Client: How does a nanobody grip a surface of prolines, small hydrophobic side chains and exposed backbone, with charges at its edges? That is the problem at this site on hydroxyisourate hydrolase from Eurotiomycetidae.

Target: MDMRSSDQLARTKDRLSLYQQQLLPPPASSTAVNNSITPNTSATMSRDPITCHVLNTLSGTPAANLPVTLTLLSAPSSSQNPITFTATTDADGRVKNWTPATNCPAPVPAILASLPAADSKTHWSVRFEVGPWYEAQGVESFWPEVEVKFTVKGRGREGEEGWRHYHVPVLLGPWNYSTYRGS

Starting nanobody: QVQLQESGGGLVQAGGSLRLSCAASGNLSSLNYVGWYRQAPGKERELVASIISSGSTDYADSVKGRFTISRDNAKNTVYLQMNSLKPEDTAVYYCAAIKWGRIAGTPTYYPAESYWGQGTQVTVSS

Structure prediction before any mutation:
């Protein structure tokens, strides 16, 4: 009881470090090969160049089965419907691959491969439907959703000049969240 | 403004060939990405083949070695040559395209236009 200040601080630091470790992106070659070997016959890499990972800090566990929308943002003056992709986080709270929405004319790797220059920039957002997700668990959420906008620089396929992977980790709570560019 | 129109579909016996055409009403060379998709009854739409403005191509594993995508800028047309056709290739085939726009004075790009054709039916009988 009276060891609480030093011991509680140590436990808090340990828990934060554990959360950050859980949010690291999977290695490009190992995770997709080992346990997610499925008969999906795409010739693309094991993961898309944009990934995300959500940890539920209320429970200390991954945010599984969370609906997510990825959007390639249009110019402000555009009347065109945005190009969107959908996914649901897996048991580890991760999205590794995106499904093009009905009006989307290409998967994410093909879109980035078609950019004119290796230093091309594009603007994207990910939208997490956290409100309904928490409420289905009996938790009241301050957030109806969480949307994170970010810049992708680069084009091409893994191994080509200009290709980069971008990871968007989220430490999610019903009253706060934080995000940063993952590695 | 570009419009895409597919043609060349039809009925063919297994082992046969068809060539699909995707004709663009505007300048095809301005399209940075063109892809062929197919959707069989009761299945999700899948990418079959794609070509980007540099000429690089990509194919689904299920069609590699049998299908060839190409483009002819003089005719404003993208082709899908389909050889050794199988009953499982039966689907409606669509072409789709992206034209990138650039924010002036920056390296930032946005999807200025994206397009879909109306589709053409391919039926492969056994």
């Amino acid at each position: 009881m009276d060891m609480r200040s030093s011991d509680q601080l140590a436990r808090t630091k340990d828990r934060l470090s554990l959360y950050q470790q859980q949010l690291l992106p999977p290695p490009a070659s190992s995770t997709a090969v080992n346990n997610s070997i499925t008969p999906n016959t795409s010739a693309t890499m094991s993961r898309d160049p944009i990934t995300c990972h959500v940890l539920n800090t209320l429970s200390g566990t991954p945010a599984a089965n969370l609906p997510v929308t990825l959007t390639l943002l249009s110019a402000p003056s555009s009347s065109q419907n945005p190009i969107t992709f959908t996914a649901t986080t897996d048991a580890d709270g991760r999205v590794k691959n995106w499904t093009p929405a009905t009006n989307c004319p290409a998967p994410v790797p093909a879109i980035l491969a078609s950019l004119p220059a290796a230093d091309s920039k594009t603007h994207w957002s990910v939208r997490f439907e956290v409100g309904p997700w928490y409420e289905a668990q009996g938790v009241e959420s301050f957030w109806p959703e969480v949307e994170v906008k970010f810049t992708v620089k680069g084009r091409g396929r893994e191994g080509e000049e200009g290709w980069r992977h971008y990871h968007v980790p989220v430490l999610l709570g019903p009253w706060n969240y934080s995000t940063y560019r993952g590695s | 403004q570009v419009q895409l129109q597919e043609s060349g579909g039809g009925l063919v016996q297994a082992g046969g060939s068809l060539r699909l055409s995707c004709a663009a009403s505007g300048n095809l060379s301005s399209l940075n990405y063109v892809g062929w998709y197919r959707q069989a009854p009761g299945k999700e739409r899948e990418l079959v083949a794609s070509i980007i403005s540099s000429g690089s191509t990509d194919y689904a594993d299920s069609v590699k070695g049998r299908f060839t995508i190409s483009r002819d800028n003089a005719k404003n047309t993208v082709y899908l040559q389909m050889n050794s056709l199988k009953p499982e290739d039966t689907a409606v085939y669509y072409c789709a395209a992206i034209k990138w726009g650039r924010i002036a004075g920056t390296p930032t790009y946005y999807p200025a236009e994206s397009y879909w054709g109306q589709g053409t039916q391919v039926t492969v009988s056994s």

Consultant: Every structure and outcome here is computed, not measured. Numbering is sequential along each chain, not an antibody scheme. Substitutions are always the binder's, and the partners they touch are the target's.

Client: Take D58E, Y109N and S114D. In CDR2, Asp58 salt-bridges target Arg157; in CDR3, Tyr109 lies against Leu115, Pro116 and Ser120, and Ser114 against Pro105. Is my colleague right that this mutant binds more poorly?

Consultant: Yes, as predicted. Glu58 keeps the bridge, Asn109 hydrogen-bonds to Ser120, and Asp114 only grazes Pro105. Losing the ring may cost hydrophobic cover. The starting design remains the current lead.

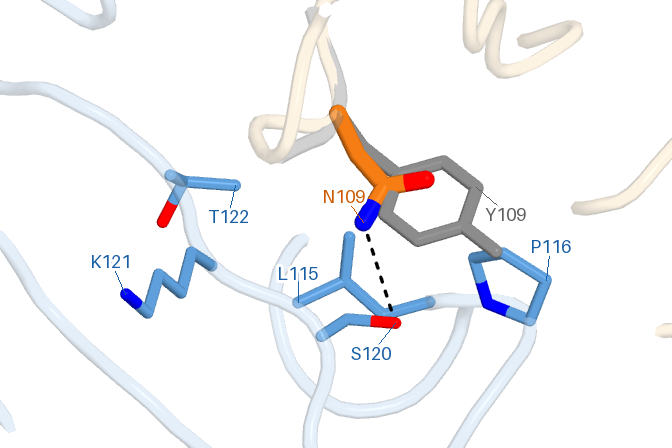
Y109N near target Leu115, Pro116 and Ser120, with the old side chain gray, the new orange and the target blue. The close-ups each come from a single predicted structure, whose polar contacts are dashed; the text follows the consensus of the predictions, so the two can differ.

Client: Do I98L, W100R and P111S, all in CDR3, improve binding? Ile98 touches target Pro105 and Ile111; Trp100 contacts Leu72, Ile111, Leu115, Pro116 and Thr122 and hydrogen-bonds to Ser114; Pro111 meets Leu72 and Ile83.

Consultant: No, predicted binding is worse. The pose shifts: Leu98 adds Ala106, but Arg100 keeps only Pro116 and Ser111 reaches only Ser74. Polar replacements probably suit these greasy patches poorly.

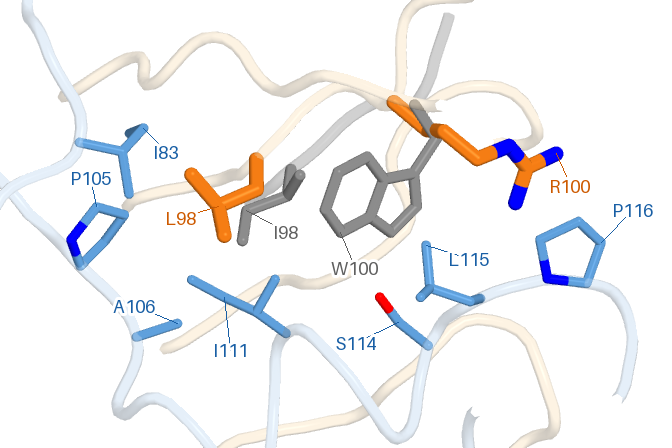
W100R and I98L near target Pro105, Ile111 and Pro116.

Client: Would W100L with P107N lose grip? Trp100 has that broad footprint, and CDR3's Pro107 pairs backbones with target Lys121.

Consultant: No, the modelled grip tightens, making this the current lead. Leu100 only brushes the patch, Asn107 keeps the pairing and bonds to Asp119's backbone, and binder Ser53 bonds to target Ser114's backbone. These bonds may outweigh the lost packing, but neither substitution is isolated.

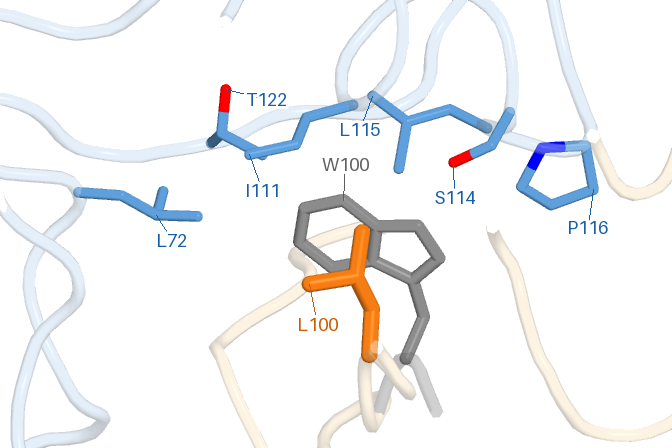
W100L near target Leu72, Ile111 and Leu115.

Client: Say whether S56K with Y110R raises binding. CDR2's Ser56 grazes target Arg157; CDR3's Tyr110 covers Ser74, Ala75, Pro76 and His123.

Consultant: It doesn't; predicted binding is flat. Lys56 salt-bridges Glu160, while Arg110 keeps only Ser74 and Ala75. Gain and loss may cancel.

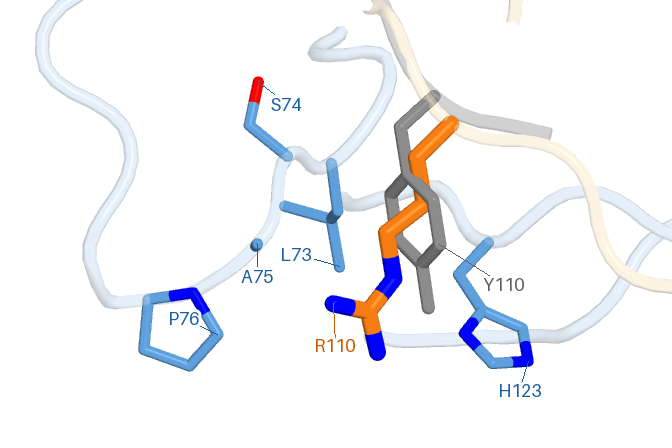
Y110R near target Ser74, Ala75 and Pro76.

Client: Do S29A, Y33F and I98L raise, lower or preserve binding? In CDR1, Ser29 has no steady partner, while Tyr33 covers target Pro105, Ala106, Pro107 and Ala110 and bonds to Pro105's backbone. Ile98 meets Ile83, Pro105 and Ala106.

Consultant: They raise predicted binding, and all three join the current lead. Ala29 stays free, Phe33 keeps the packing without the hydrogen bond, and Leu98 adds Ile111. A snugger nonpolar fit is plausible, though the credit cannot be divided.

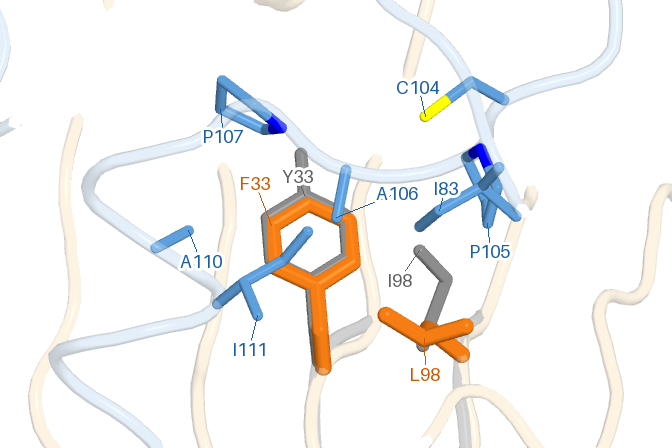
Y33F and I98L near target Pro105, Ala106 and Ile111.

Client: Would I103V with Y110S bind any differently? CDR3's Ile103 touches target Ala75; Tyr110 touches Ser74 and Ala75.

Consultant: Essentially no differently, by prediction. Val103 barely reaches Ala75 and Ser110 keeps only Ser74, suggesting this edge contributes little.

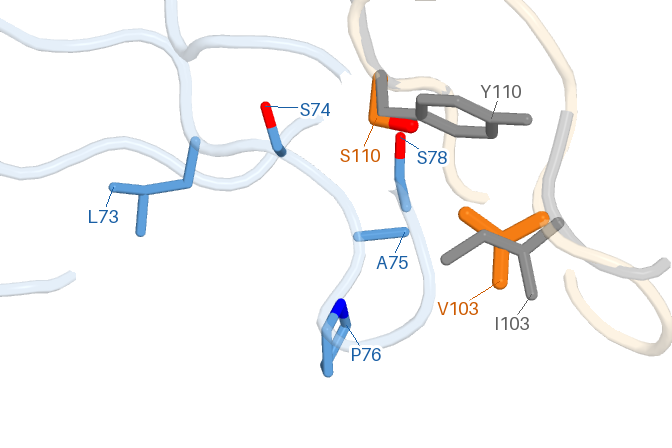
Y110S and I103V near target Ser74 and Ala75.

Client: My colleague expects weaker binding from I103W, N107T and T108I. Ile103 meets target Ala75, Asn107 pairs with Lys121, and Thr108 rests on Lys121 and His123. Your opinion?

Consultant: Predicted binding is comparable. Trp103 adds Pro76, Thr107 bonds to Asp119's backbone, and Ile108 keeps its partners. The extra contacts apparently buy little.

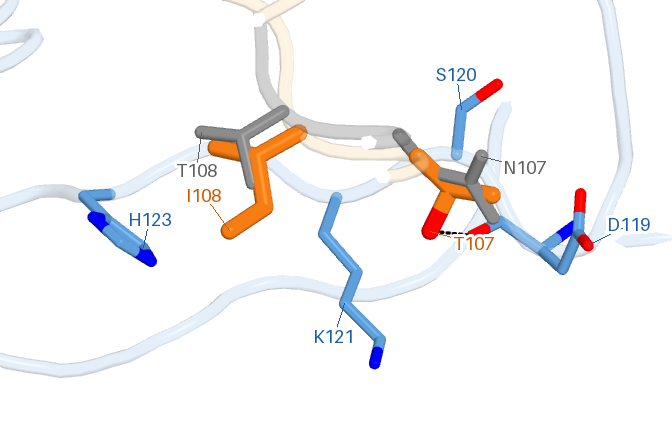
N107T and T108I near target Asp119, Lys121 and His123.

Client: Do S56A, N107R and T108N help? Ser56 now hydrogen-bonds to target Arg157; Asn107 and Thr108 flank Lys121.

Consultant: No, computed binding stays about the same. Ala56 loses its bond, Arg107 salt-bridges Asp119, and Asn108 bonds to His123. Water may compete for such polar partners.

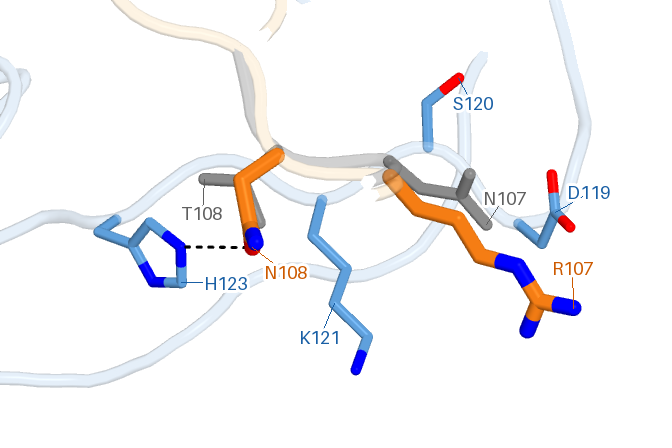
N107R and T108N near target Asp119 and His123.

Client: Would L98A, I103P and Y115F loosen the grip? Leu98 spans target Ile83, Pro105, Ala106 and Ile111; Ile103 touches Ala75; CDR3's Tyr115 grazes Pro105.

Consultant: No, the predicted grip is unchanged. Ala98 keeps only Pro105, and the other two have no steady partner. The contacts don't explain this tolerance.

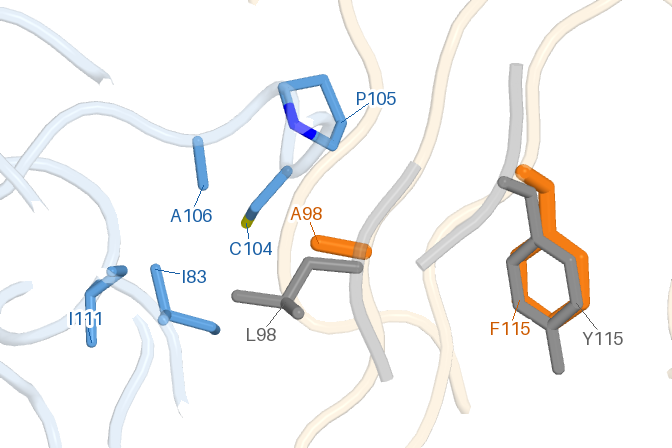
L98A and Y115F near target Ile83, Pro105 and Ile111.

Client: Say whether T57E with N107Q raises binding. CDR2's Thr57 skims target Arg157, and Asn107 pairs with Lys121.

Consultant: It doesn't; modelled binding is flat. Glu57 forms no salt bridge. Gln107 touches Asp119 and retains the backbone pairing, which presumably matters more.

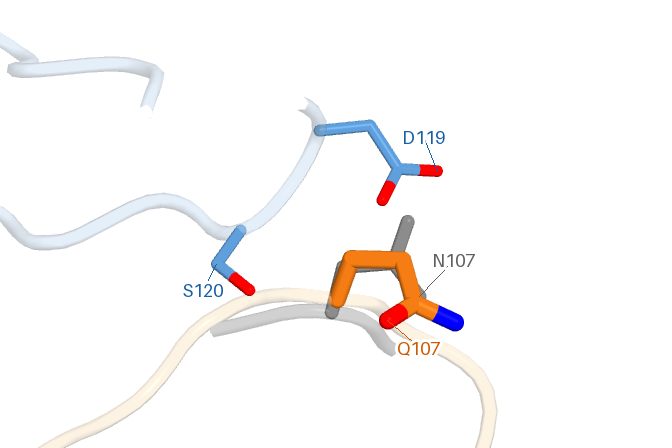
N107Q near target Asp119 and Ser120.

Client: Indicate what F33K with L98I does to binding. Both original residues cover target Pro105 and Ala106.

Consultant: It lowers predicted binding sharply, leaving no reliable pose. Earlier leads carry Ile98, so the likelier cause is lysine's charge against a nonpolar surface.

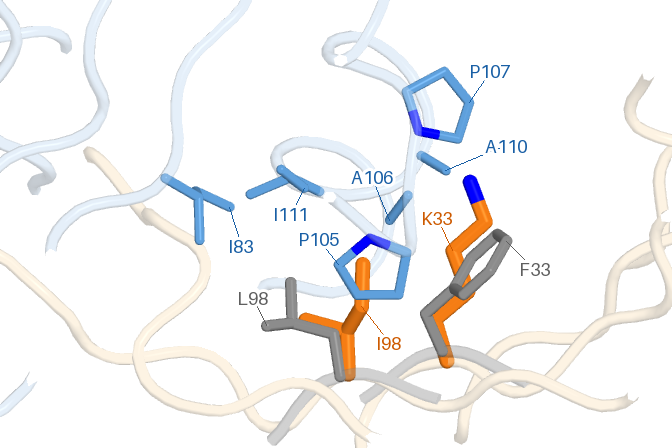
F33K and L98I laid onto the earlier design's pose, near target Pro105, Ala106 and Pro107.

Client: Would L98H, Y110F and P111V bind differently? Leu98 spans its hydrophobic patch, Tyr110 meets target Ser74 and Ala75, and Pro111 covers Leu72, Leu73, Ser74 and Ile83.

Consultant: No real difference is predicted. His98 keeps only Pro105, Phe110 both partners, and Val111 only Ile83. Binder Phe33 shifts toward target Ile111, perhaps compensating.

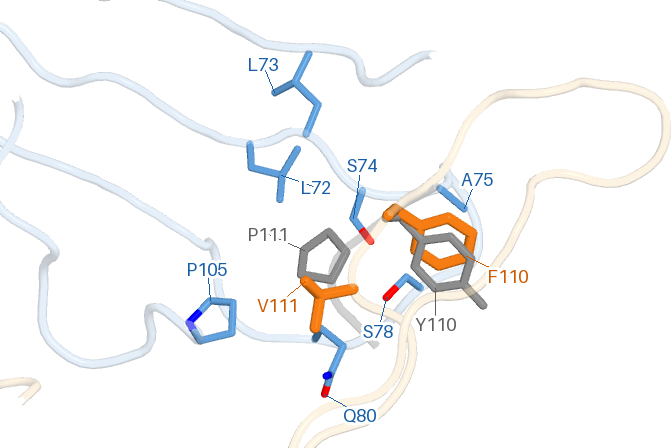
P111V and Y110F near target Leu72, Ser74 and Ala75.

Client: Are Y110R, A112D and S114D detrimental, as my colleague thinks? Tyr110 touches target Ser74 and Ala75, CDR3's Ala112 skims Gln80, and Ser114 meets Pro105.

Consultant: No, computed binding is comparable. Arg110 keeps Ala75, Asp112 still skims Gln80, and Asp114 touches Ile83 and Pro105. These charges probably remain solvated.

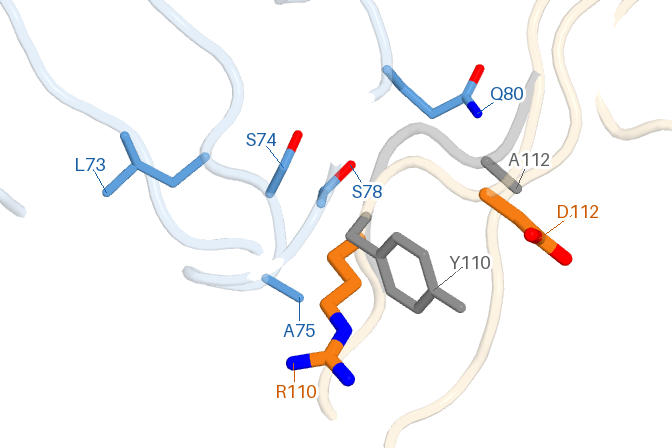
Y110R and A112D near target Ala75 and Gln80.

Client: Do D58S, L98Y and Y109H improve binding? Asp58 now only grazes target Arg157, Leu98 reaches from Ile83 to Ile111, and Tyr109 covers Leu115, Pro116 and Ser120.

Consultant: No, predicted binding falls. Ser58 still grazes Arg157, Tyr98 loses Ile83 and Pro105, and His109 keeps its partners. Tyr98 may be too bulky, or His109 too polar.

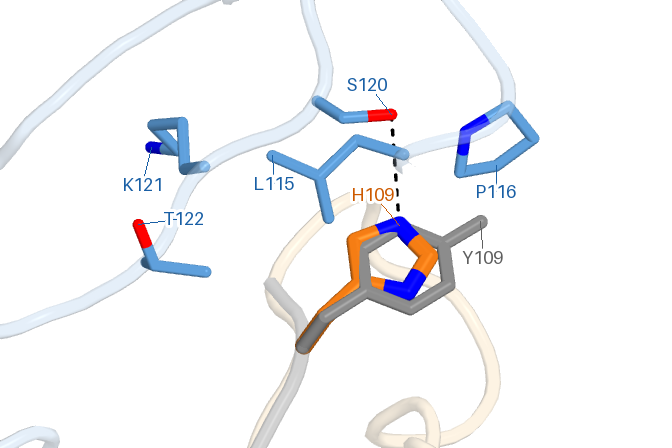
Y109H near target Leu115, Pro116 and Ser120.

Client: Would A97V, N107Y and Y110Q lose grip? CDR3's Ala97 brushes target Pro105, Asn107 pairs with Lys121, and Tyr110 meets Ser74 and Ala75.

Consultant: Yes, the modelled grip loosens. Val97 changes little and Gln110 loses steady contact. Tyr107 settles on Leu115, Pro116 and Ser120, apparently displacing binder Tyr109 from Leu115.

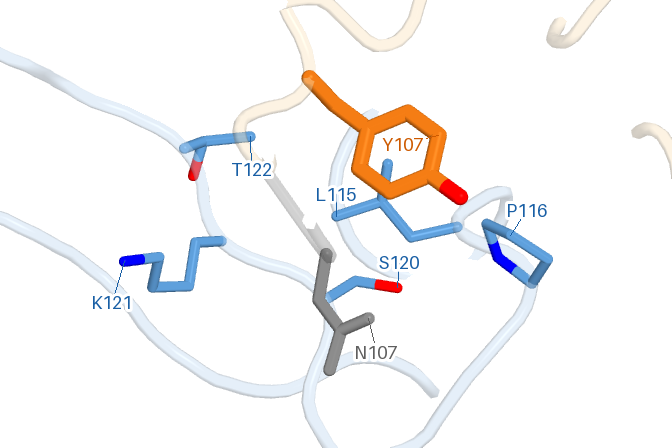
N107Y near target Leu115, Pro116 and Ser120, with the old binder laid onto the new pose.

Client: Say whether S53F, P111S and S114N raise binding. CDR2's Ser53 bonds to target Ser114's backbone, Pro111 covers Leu72 through Ser74 and Ile83, and binder Ser114 touches Pro105.

Consultant: They don't; they lower predicted binding. Phe53 trades its bond for packing on Ser114, Leu115 and Pro116, Ser111 keeps only Ile83, and Asn114 retains Pro105. The lost bond or the lost nonpolar cover could be responsible.

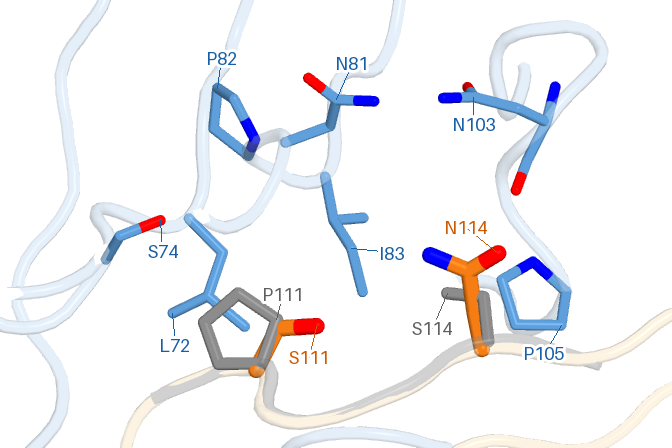
P111S and S114N near target Leu72, Ile83 and Pro105.

Client: Which design is best overall?

Consultant: The one carrying S29A, Y33F, I98L, W100L and P107N. It is predicted to bind far better than the start, with a confidently modelled interface.

Final nanobody: QVQLQESGGGLVQAGGSLRLSCAASGNLASLNFVGWYRQAPGKERELVASIISSGSTDYADSVKGRFTISRDNAKNTVYLQMNSLKPEDTAVYYCAALKLGRIAGTNTYYPAESYWGQGTQVTVSS

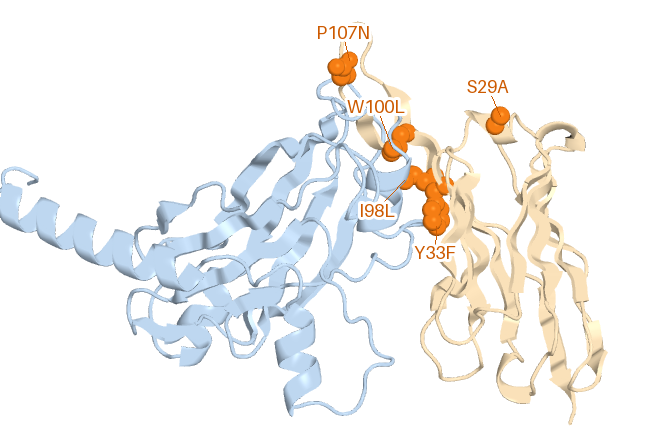
The final complex, target pale blue and binder pale orange, with side chains that differ from the start as orange spheres.

Client: So what does this target want?

Consultant: The predictions favor nonpolar cover from target Pro105 to Ile111, supplied by binder Phe33, Leu98 and Leu100, although position 98 also accepts alanine or histidine. They favor backbone pairing with target Lys121, using a polar, nonaromatic residue at binder position 107 and tyrosine at 109. Binder Ser53 suits the target's exposed backbone, and proline or valine at 111 suits target Ile83. Binder positions 103, 108 and 110 are fairly permissive, and added salt bridges bring no evident gain.

They disfavor positive charge at binder positions 33 and 100, serine at 111, replacing Tyr109 with asparagine or histidine, and large rings at 53, 98 or 107. Each warning is an inference, because these substitutions all arrive with others.